The target is a DUF5625 domain-containing protein from Morganellaceae, and the sequence here may be a single domain of it. The site spans a helix bearing Y71, M74 and F78, a loop with I84 and Y85, strands around W116 to A119 and F126 to T129, and the tail from Y169 to I173.

Target: MKVLQAHERFKNWRNIIIFMSCTLLMACSKYIDIYKPIDVSKSGQSVKFDFEISKEGNYQFALLFDTGDDYDEMKRRFKLFGSIYESGVKSPVSLRLVRNGQIFFDEKINAGGYGWGRAFYYGEKFINTAAREIKTLELPPGGYSAVITTLEDVPAFNGIESFVEFTYYDPKI

The binder is an antibody Fv, numbered sequentially along each chain. All structures and outcomes come from computation, and nothing is measured in an assay.

Starting design: VH: EVQLQQSGAELVKPGASVKLSCTASGFTSTSYSIHWVKQRPEKGLEWIGRIYLGSGSTKYDPKFQDKATITADTSSNTAYLQLSSLTSEDTAVYYCAGTYYSLLLYWGQGTTLTVSS VL: DIQMTQSPASLSASVGETVTITCRASGNIGFFLAWYQQKQGKSPQLLVYNAFLLADGVPSRFSGSGSGTQYSLKINSLQPEDFGSYYCQHYYSSPVTFGGGTKLEIK

In silico complex, binder last:
């Protein structure tokens, strides 16, 4: 009687631990979505963040530009962002990754083109963005520090809310 | 420039399997996806699924998850759609489409599959 | 999963008329909506992307509008080459889904 109760209680704890571990792993791989505001209209603007990779895979850094919600303004902004046929106004940035205290990646990237649409909540605000790739990288497990820095003034982007996105890359389409 | 060439028409019996092909040319990298779309006679377009050439990752509409298997050979830039346990409901034109910035910009000519006894 | 409801299913119109086709998404897809044209016996072709941007070679008599869950395709001054089928499609999430289509026929 007591042994059967202990066995059932042990099974319950093991299942809870397995469930928590699966939930954590799914959250890490499924919800690595980091969004940091950046002003791409001004040179020398920096975004810094740390993250842990537990599962090797493809990860992407992107620039997201708020499209606005006014139809005529969106048309104007999409001319600025570019199209699938034209790169638009470039956003020169640098990306530095340090992995386990060692430089893993350090390049200047002239980000251009329109890559996809991305909608998300930032705080309680629902934001529709046009996205363009900075870099897609295969990242081994480890502790990382990322710094993204704007390299030039780009006055055309003044007043447009922008973000750096970092996410596990598995294209929706 | 970018072109998608599909395999020829197929006439098959119920219960069989078939493997359709879609060969891409003019892409400059493997950072694109090939999608498969079904169109039955006098019906609309149905998305089956896609394969991302950069990693081999697949996604399917749940309706087709037990019917369709999408594979690719990146060395030949060819995607395949395998359909199993064929029935008359599988009689359709099957399109492949290639992505550019998350849009189905490039379409193959379609492959007609007829399942008939 | 997001479903697209397209209307009307069929539409008769004369050359020179203006027509509007609508799509409703079952959830917010922002501006991640495309329109495709399919002429009889041909593959679909991209017509509009991001709800309102025209693909290359598409005449300016075509226009797309909408956001959130409600979208429209408008064709001004219909030409003989505009008759065929039209499909909306979202690309907000997987699975991708198409609207049921609109067959545009000459009156």
């Amino acid at each position: 009687m007591k042994v059967l109760q202990a066995h059932e209680r042990f099974k319950n704890w093991r299942n809870i631990i397995i469930f928590m571990s699966c939930t954590l792993l799914m959250a890490c791989s499924k919800y690595i979505d980091i969004y940091k505001p950046i002003d791409v209209s001004k040179s020398g603007q920096s975004v810094k963040f740390d993250f842990e990779i537990s599962k090797e895979g493809n990860y992407q850094f992107a620039l997201l530009f708020d499209t606005g919600d006014d139809y005529d303004e969106m048309k104007r902004r999409f001319k600025l962002f570019g199209s699938i046929y034209e790169s638009g106004v470039k956003s020169p940035v640098s990306l530095r990754l340090v992995r386990n205290g060692q430089i893993f990646f350090d390049e200047k990237i002239n980000a251009g083109g329109y890559g996809w649409g991305r909608a998300f909540y930032y705080g309680e605000k629902f934001i529709n963005t046009a996205a363009r790739e900075i870099k897609t990288l295969e990242l081994p497990p480890g502790g990382y520090s990322a710094v993204i820095t704007t390299l030039e003034d780009v006055p055309a982007f003044n007043g447009i809310e922008s973000f750096v996105e970092f996410t596990y890359y598995d294209p929706k389409i | 420039e970018v072109q998608l060439q599909q395999s020829g028409a197929e006439l098959v019996k119920p219960g069989a399997s078939v493997k359709l092909s879609c060969t891409a040319s003019g892409f400059t990298s493997t950072s694109y996806s090939i999608h498969w779309v079904k169109q039955r006679p006098e019906k609309g377009l149905e998305w089956i699924g896609r394969i991302y050439l950069g990693s081999g990752s697949t996604k399917y509409d749940p309706k087709f998850q037990d019917k369709a298997t999408i594979t690719a050979d990146t060395s030949s830039n060819t995607a395949y759609l395998q359909l199993s346990s064929l029935t008359s409901e599988d009689t359709a034109v099957y399109y492949c489409a290639g992505t550019y910035y998350s849009l189905l910009l490039y379409w193959g000519q379609g492959t007609t599959l007829t399942v008939s006894s | 999963d997001i479903q697209m409801t397209q209307s009307p299913a069929s539409l008769s119109a004369s050359v020179g008329e203006t027509v509007t086709i609508t799509c409703r998404a079952s959830g917010n897809i922002g501006f991640f909506l495309a329109w495709y044209q399919q002429k009889q016996g041909k593959s679909p072709q991209l017509l509009v992307y991001n709800a309102f941007l025209l693909a290359d070679g598409v005449p300016s008599r075509f226009s797309g509008s909408g956001s959130g869950t409600q979208y429209s395709l408008k064709i001004n001054s219909l030409q003989p080459e505009d008759f065929g089928s039209y499909y909306c499609q979202h690309y907000y999430s997987s699975p991708v889904t198409f609207g049921g289509g609109t067959k545009l026929e000459i009156k």

Trial 1 substitutes heavy-chain S to N at position 31, light-chain F to E at 32 and light-chain Y to T at 91. Compared with the start, this produces tighter predicted binding. Where F32 only lay against target G117 to A119, E32 hydrogen-bonds to the A119 backbone and forms a salt bridge with target K172. T91 keeps contact with target I173 and adds a backbone hydrogen bond to K172, while N31 grazes target Y169. The charge pair is a plausible cause, though no substitution is isolated. All three carry forward.

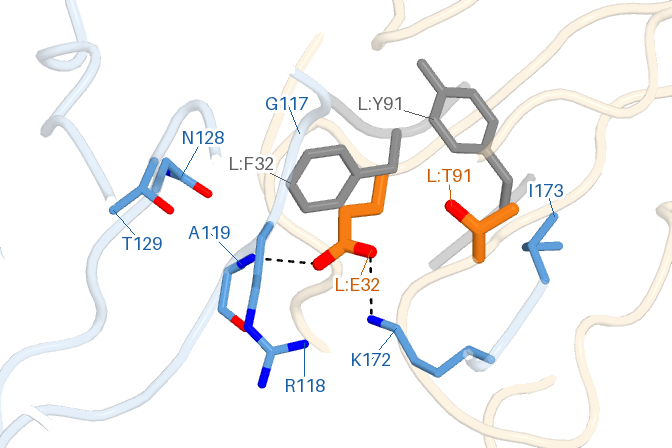
Light-chain F to E at 32 and Y to T at 91 near target A119, K172 and I173, with old side chains gray, new ones orange and target residues blue. The close-ups each come from a single predicted structure, whose polar contacts are dashed; the discussion ignores those that don't recur across predictions.

Trial 2 combines heavy-chain S to Q at position 102 with light-chain L to F at 53 and S to T at 94. Versus the running best, it is predicted to bind about equally well. Q102 adds target I173 to serine's W116 contact, T94 reaches target K172, and F53 meets only target F78, as leucine did. Hydrogen bonds lost elsewhere, to target I173 and Y85, may offset the additions. Nothing is kept.

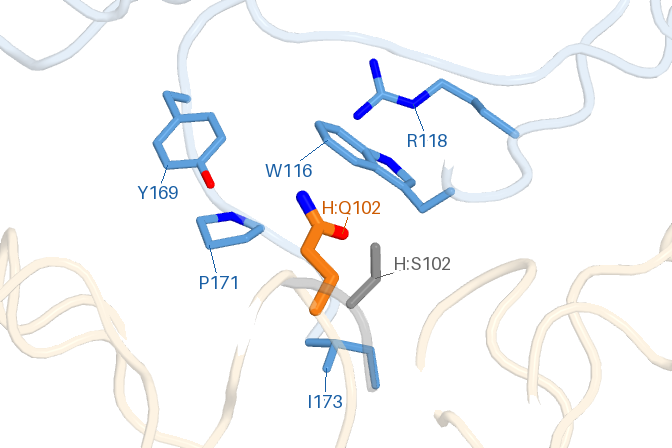
Heavy-chain S to Q at 102 near target W116 and I173.

In trial 3, the lone heavy-chain S to Q change at position 102 seems to do nothing for predicted binding. The longer amide stays against target W116 and gains a hydrogen bond to Y169, but that is not enough to replace the running best.

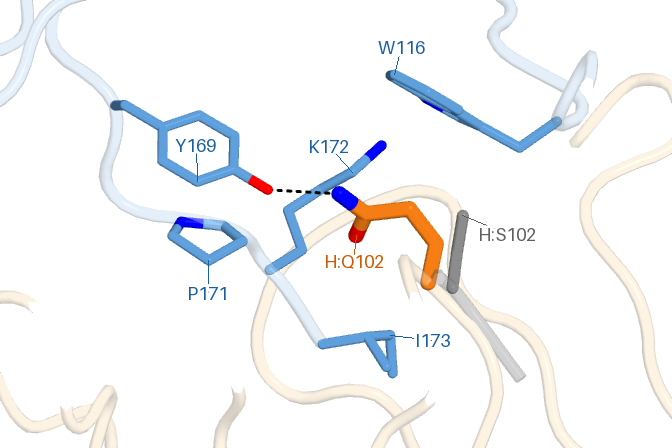
Heavy-chain S to Q at 102 near target W116 and Y169.

In trial 4, light-chain N to R at position 50 produces looser predicted binding than the running best. Asparagine hydrogen-bonds to the target G117 backbone, whereas arginine bonds to the T129 backbone, and several heavy-chain contacts with the target tail shift. A long, positive side chain may fit poorly so near target R118. Asparagine stays.

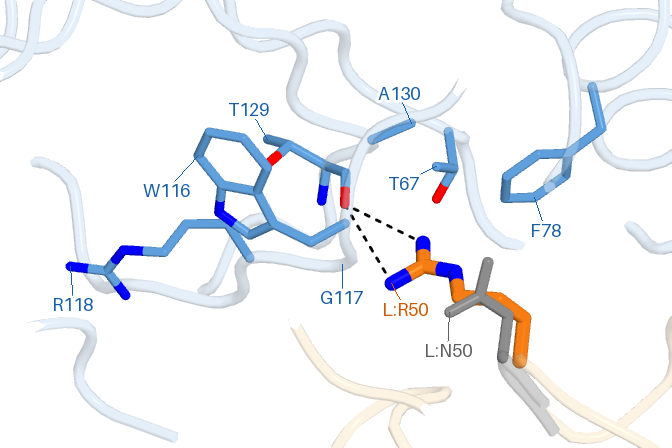
Light-chain N to R at 50 near target F78, G117 and T129.

Trial 5 makes light-chain substitutions F to L at position 31, L to F at 53 and T to D at 91. The model expects it to bind about as well as the running best. L31 retains target M74 and trades N128 for T67 and F78. Positions 53 and 91 keep their partners, while light-chain F52 loses target K75 and F78. Helix contact seems merely redistributed, and none carries forward.

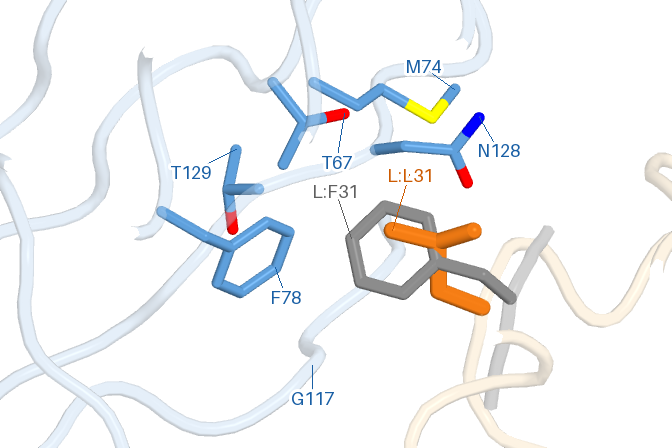
Light-chain F to L at 31 near target T67, M74 and F78.

Trial 6 changes heavy-chain S to P at position 102, light-chain L to F at 54 and light-chain T to N at 91. Together they seem to hurt predicted binding. P102 and N91 each touch target W116 and I173, but position 91 loses its backbone bond to K172, and other tail contacts disappear. Position 54 stays marginal. Rigid proline may distort the loop, though the blame cannot be assigned. The set is dropped.

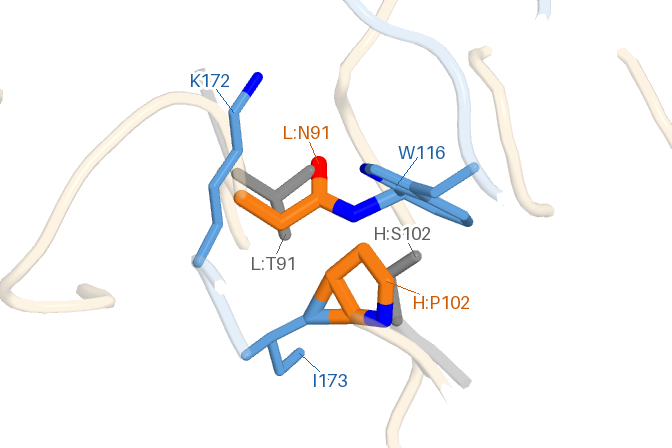
Light-chain T to N at 91 and heavy-chain S to P at 102 near target W116, K172 and I173.

In trial 7, light-chain E to N at position 32, L to A at 53 and L to I at 54 produce looser modelled binding than the running best. Shorter, neutral N32 loses the salt bridge to target K172 and the A119 backbone bond. A53 cannot reach target F78, and I54 only skims Y85, as leucine did. Either loss could matter, and all three are discarded.

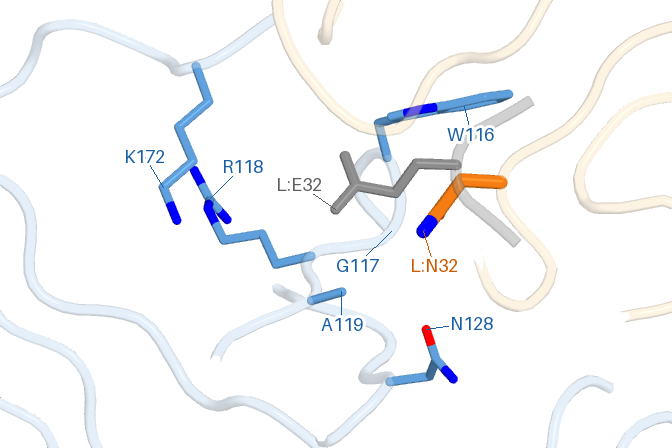
Light-chain E to N at 32 near target G117, A119 and K172.

Trial 8 takes heavy-chain N to S at position 31, light-chain E to Y at 32 and light-chain L to Y at 54. Versus the running best, it is predicted to bind far worse. Y32 hydrogen-bonds to the target R118 and T129 backbones but cannot pair charges with K172. Heavy-chain R50 also loses its salt bridge to target D170, while positions 31 and 54 remain peripheral. The new bonds apparently cannot replace the ionic hold on the tail, and nothing is kept.

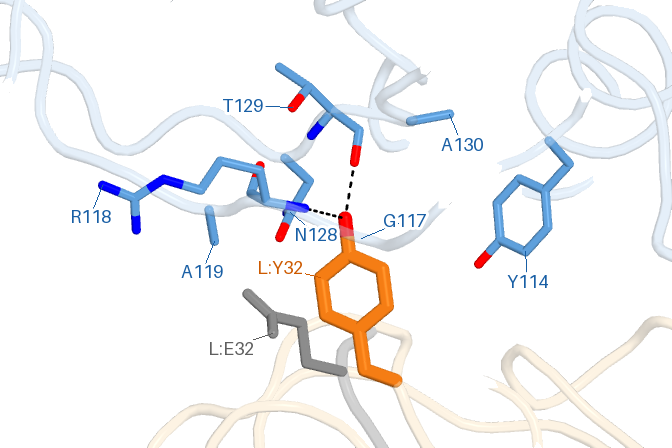
Light-chain E to Y at 32 near target R118, A119 and T129.

In trial 9, heavy-chain S to Q at position 102, heavy-chain L to V at 103 and light-chain S to E at 93 seem to help predicted binding. Q102 touches target W116 and I173 and hydrogen-bonds to Y169. V103 preserves leucine's contact with target I84, and E93, like serine, only brushes K172. Since Q102 alone was neutral, the gain presumably needs one or both companions, though their contacts do not show why. All three enter the running best.

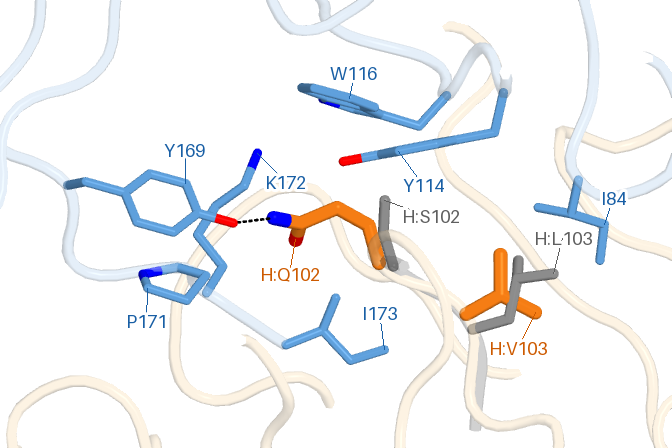
Heavy-chain S to Q at 102 and L to V at 103 near target I84, W116, Y169 and I173.

In trial 10, heavy-chain S to Y at position 55, light-chain N to D at 50 and light-chain D to E at 56 produce predicted binding roughly equivalent to the running best. Serine only grazed target N58, whereas Y55 rests against it and hydrogen-bonds to Y168 and the Y169 backbone. D50 and E56 preserve the bonds to target G117 and Y85, but backbone bonds elsewhere, to N58 and Y71, vanish. None is retained.

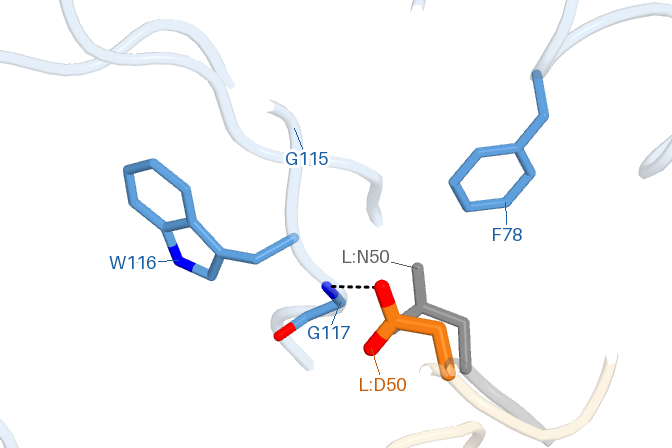
Light-chain N to D at 50 near target G117.

Trial 11 substitutes heavy-chain R to H at position 50, light-chain Y to L at 49 and light-chain E to N at 93. Versus the running best, it binds worse in the model. Shorter, mostly neutral histidine keeps the target P171 backbone bond but loses the D170 salt bridge. L49 holds target I84 but releases Y85, and position 93 stays marginal. Both losses are plausible causes, and the set is dropped.

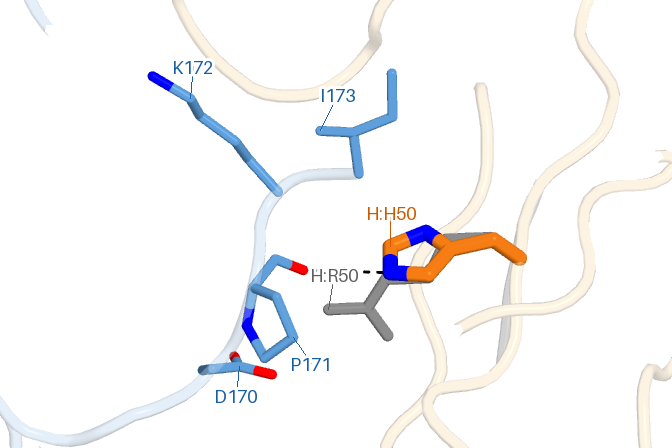
Heavy-chain R to H at 50 near target D170, P171 and K172.

In trial 12, the single light-chain L to F change at position 53 seems to help predicted binding. Leucine touched only target F78, but the broader ring covers Y71, M74, K75 and F78, probably burying more of the helix face. Light-chain F31 also gains contacts with target R118 and N128. In trials 2 and 5, F53 reached only F78, so its benefit appears to depend on the surrounding residues. It carries forward.

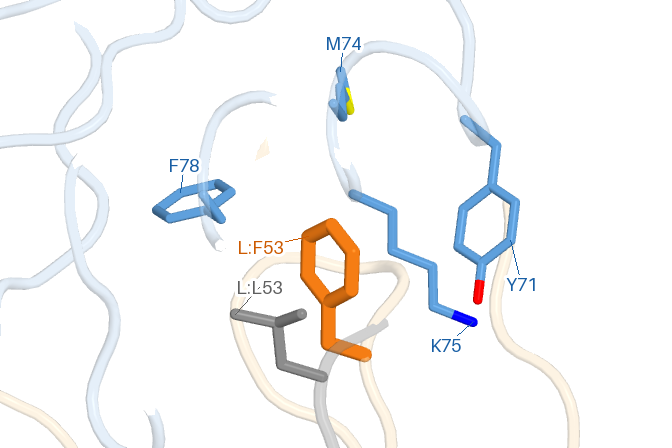
Light-chain L to F at 53 near target Y71, M74, K75 and F78.

In trial 13, heavy-chain N to P at position 31, light-chain F to Y at 53 and light-chain E to Q at 93 produce far looser predicted binding than the running best. Proline loses the hydrogen bond that N31 now makes to target Y169. Y53 leaves target Y71, M74 and K75, touching S83 and bonding to the F78 backbone, perhaps because its hydroxyl needs a polar partner. Position 93 remains peripheral. None is kept.

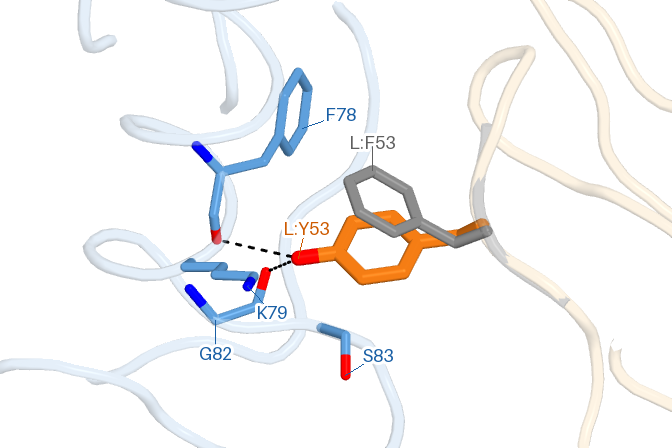
Light-chain F to Y at 53 near target F78 and S83, with the old binder laid onto the new pose.

Trial 14 changes light-chain N to D at position 28, G to S at 30 and D to N at 56. Versus the running best, it is predicted to bind far worse. D28 loses target F126. S30 gains a hydrogen bond to target N128, but neighbouring light-chain F31 loses its own bond there, along with contacts to G117 and R118. N56 keeps target Y85. Replacing glycine may crowd this loop against the strands, though that is not tested alone. The set is discarded.

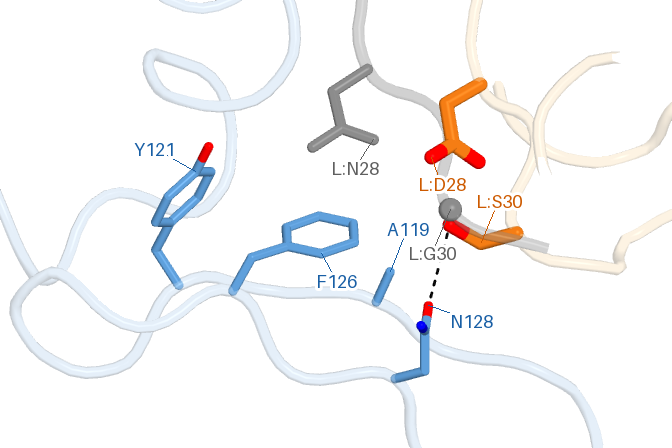
Light-chain G to S at 30 and N to D at 28 near target F126 and N128.

The overall best is the trial 12 design, predicted to bind far better than the start, with a confidently modelled interface. It carries heavy-chain N31, Q102 and V103 and light-chain E32, F53, T91 and E93.

Final design: VH: EVQLQQSGAELVKPGASVKLSCTASGFTSTNYSIHWVKQRPEKGLEWIGRIYLGSGSTKYDPKFQDKATITADTSSNTAYLQLSSLTSEDTAVYYCAGTYYQVLLYWGQGTTLTVSS VL: DIQMTQSPASLSASVGETVTITCRASGNIGFELAWYQQKQGKSPQLLVYNAFFLADGVPSRFSGSGSGTQYSLKINSLQPEDFGSYYCQHTYESPVTFGGGTKLEIK

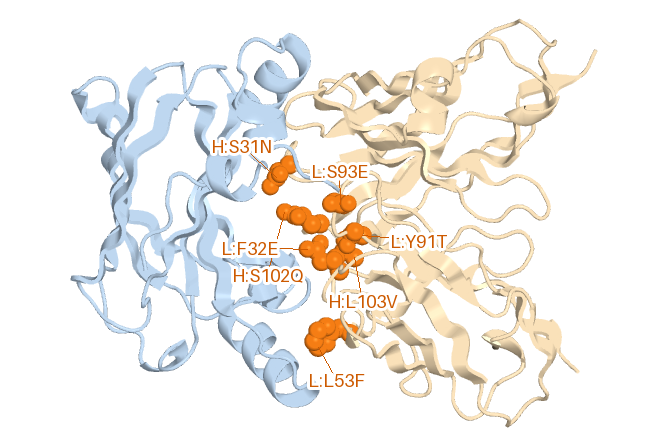
The final complex, with the target pale blue, the binder pale orange and side chains that differ from the start as orange spheres.

Against this target, the predictions favor complementary charges on the tail, with heavy-chain R50 and K59 meeting target D170 and light-chain E32 meeting K172. They favor nonpolar rings on the target helix, from light-chain F31, F52 and especially F53, the only substitution to help on its own. Target I84 and Y85 take aromatic or aliphatic cover from heavy-chain Y100, Y101 and V103 and light-chain Y49, while heavy-chain Q102 and light-chain T91 sit against target I173.

The predictions disfavor arginine at light-chain position 50. With less certainty, since these substitutions come in groups, they argue against breaking either charge pair, alanine or tyrosine at light-chain 53, proline at heavy-chain 31 or 102, and altering light-chain N28 and G30. An added hydrogen bond is not in itself enough to improve predicted binding.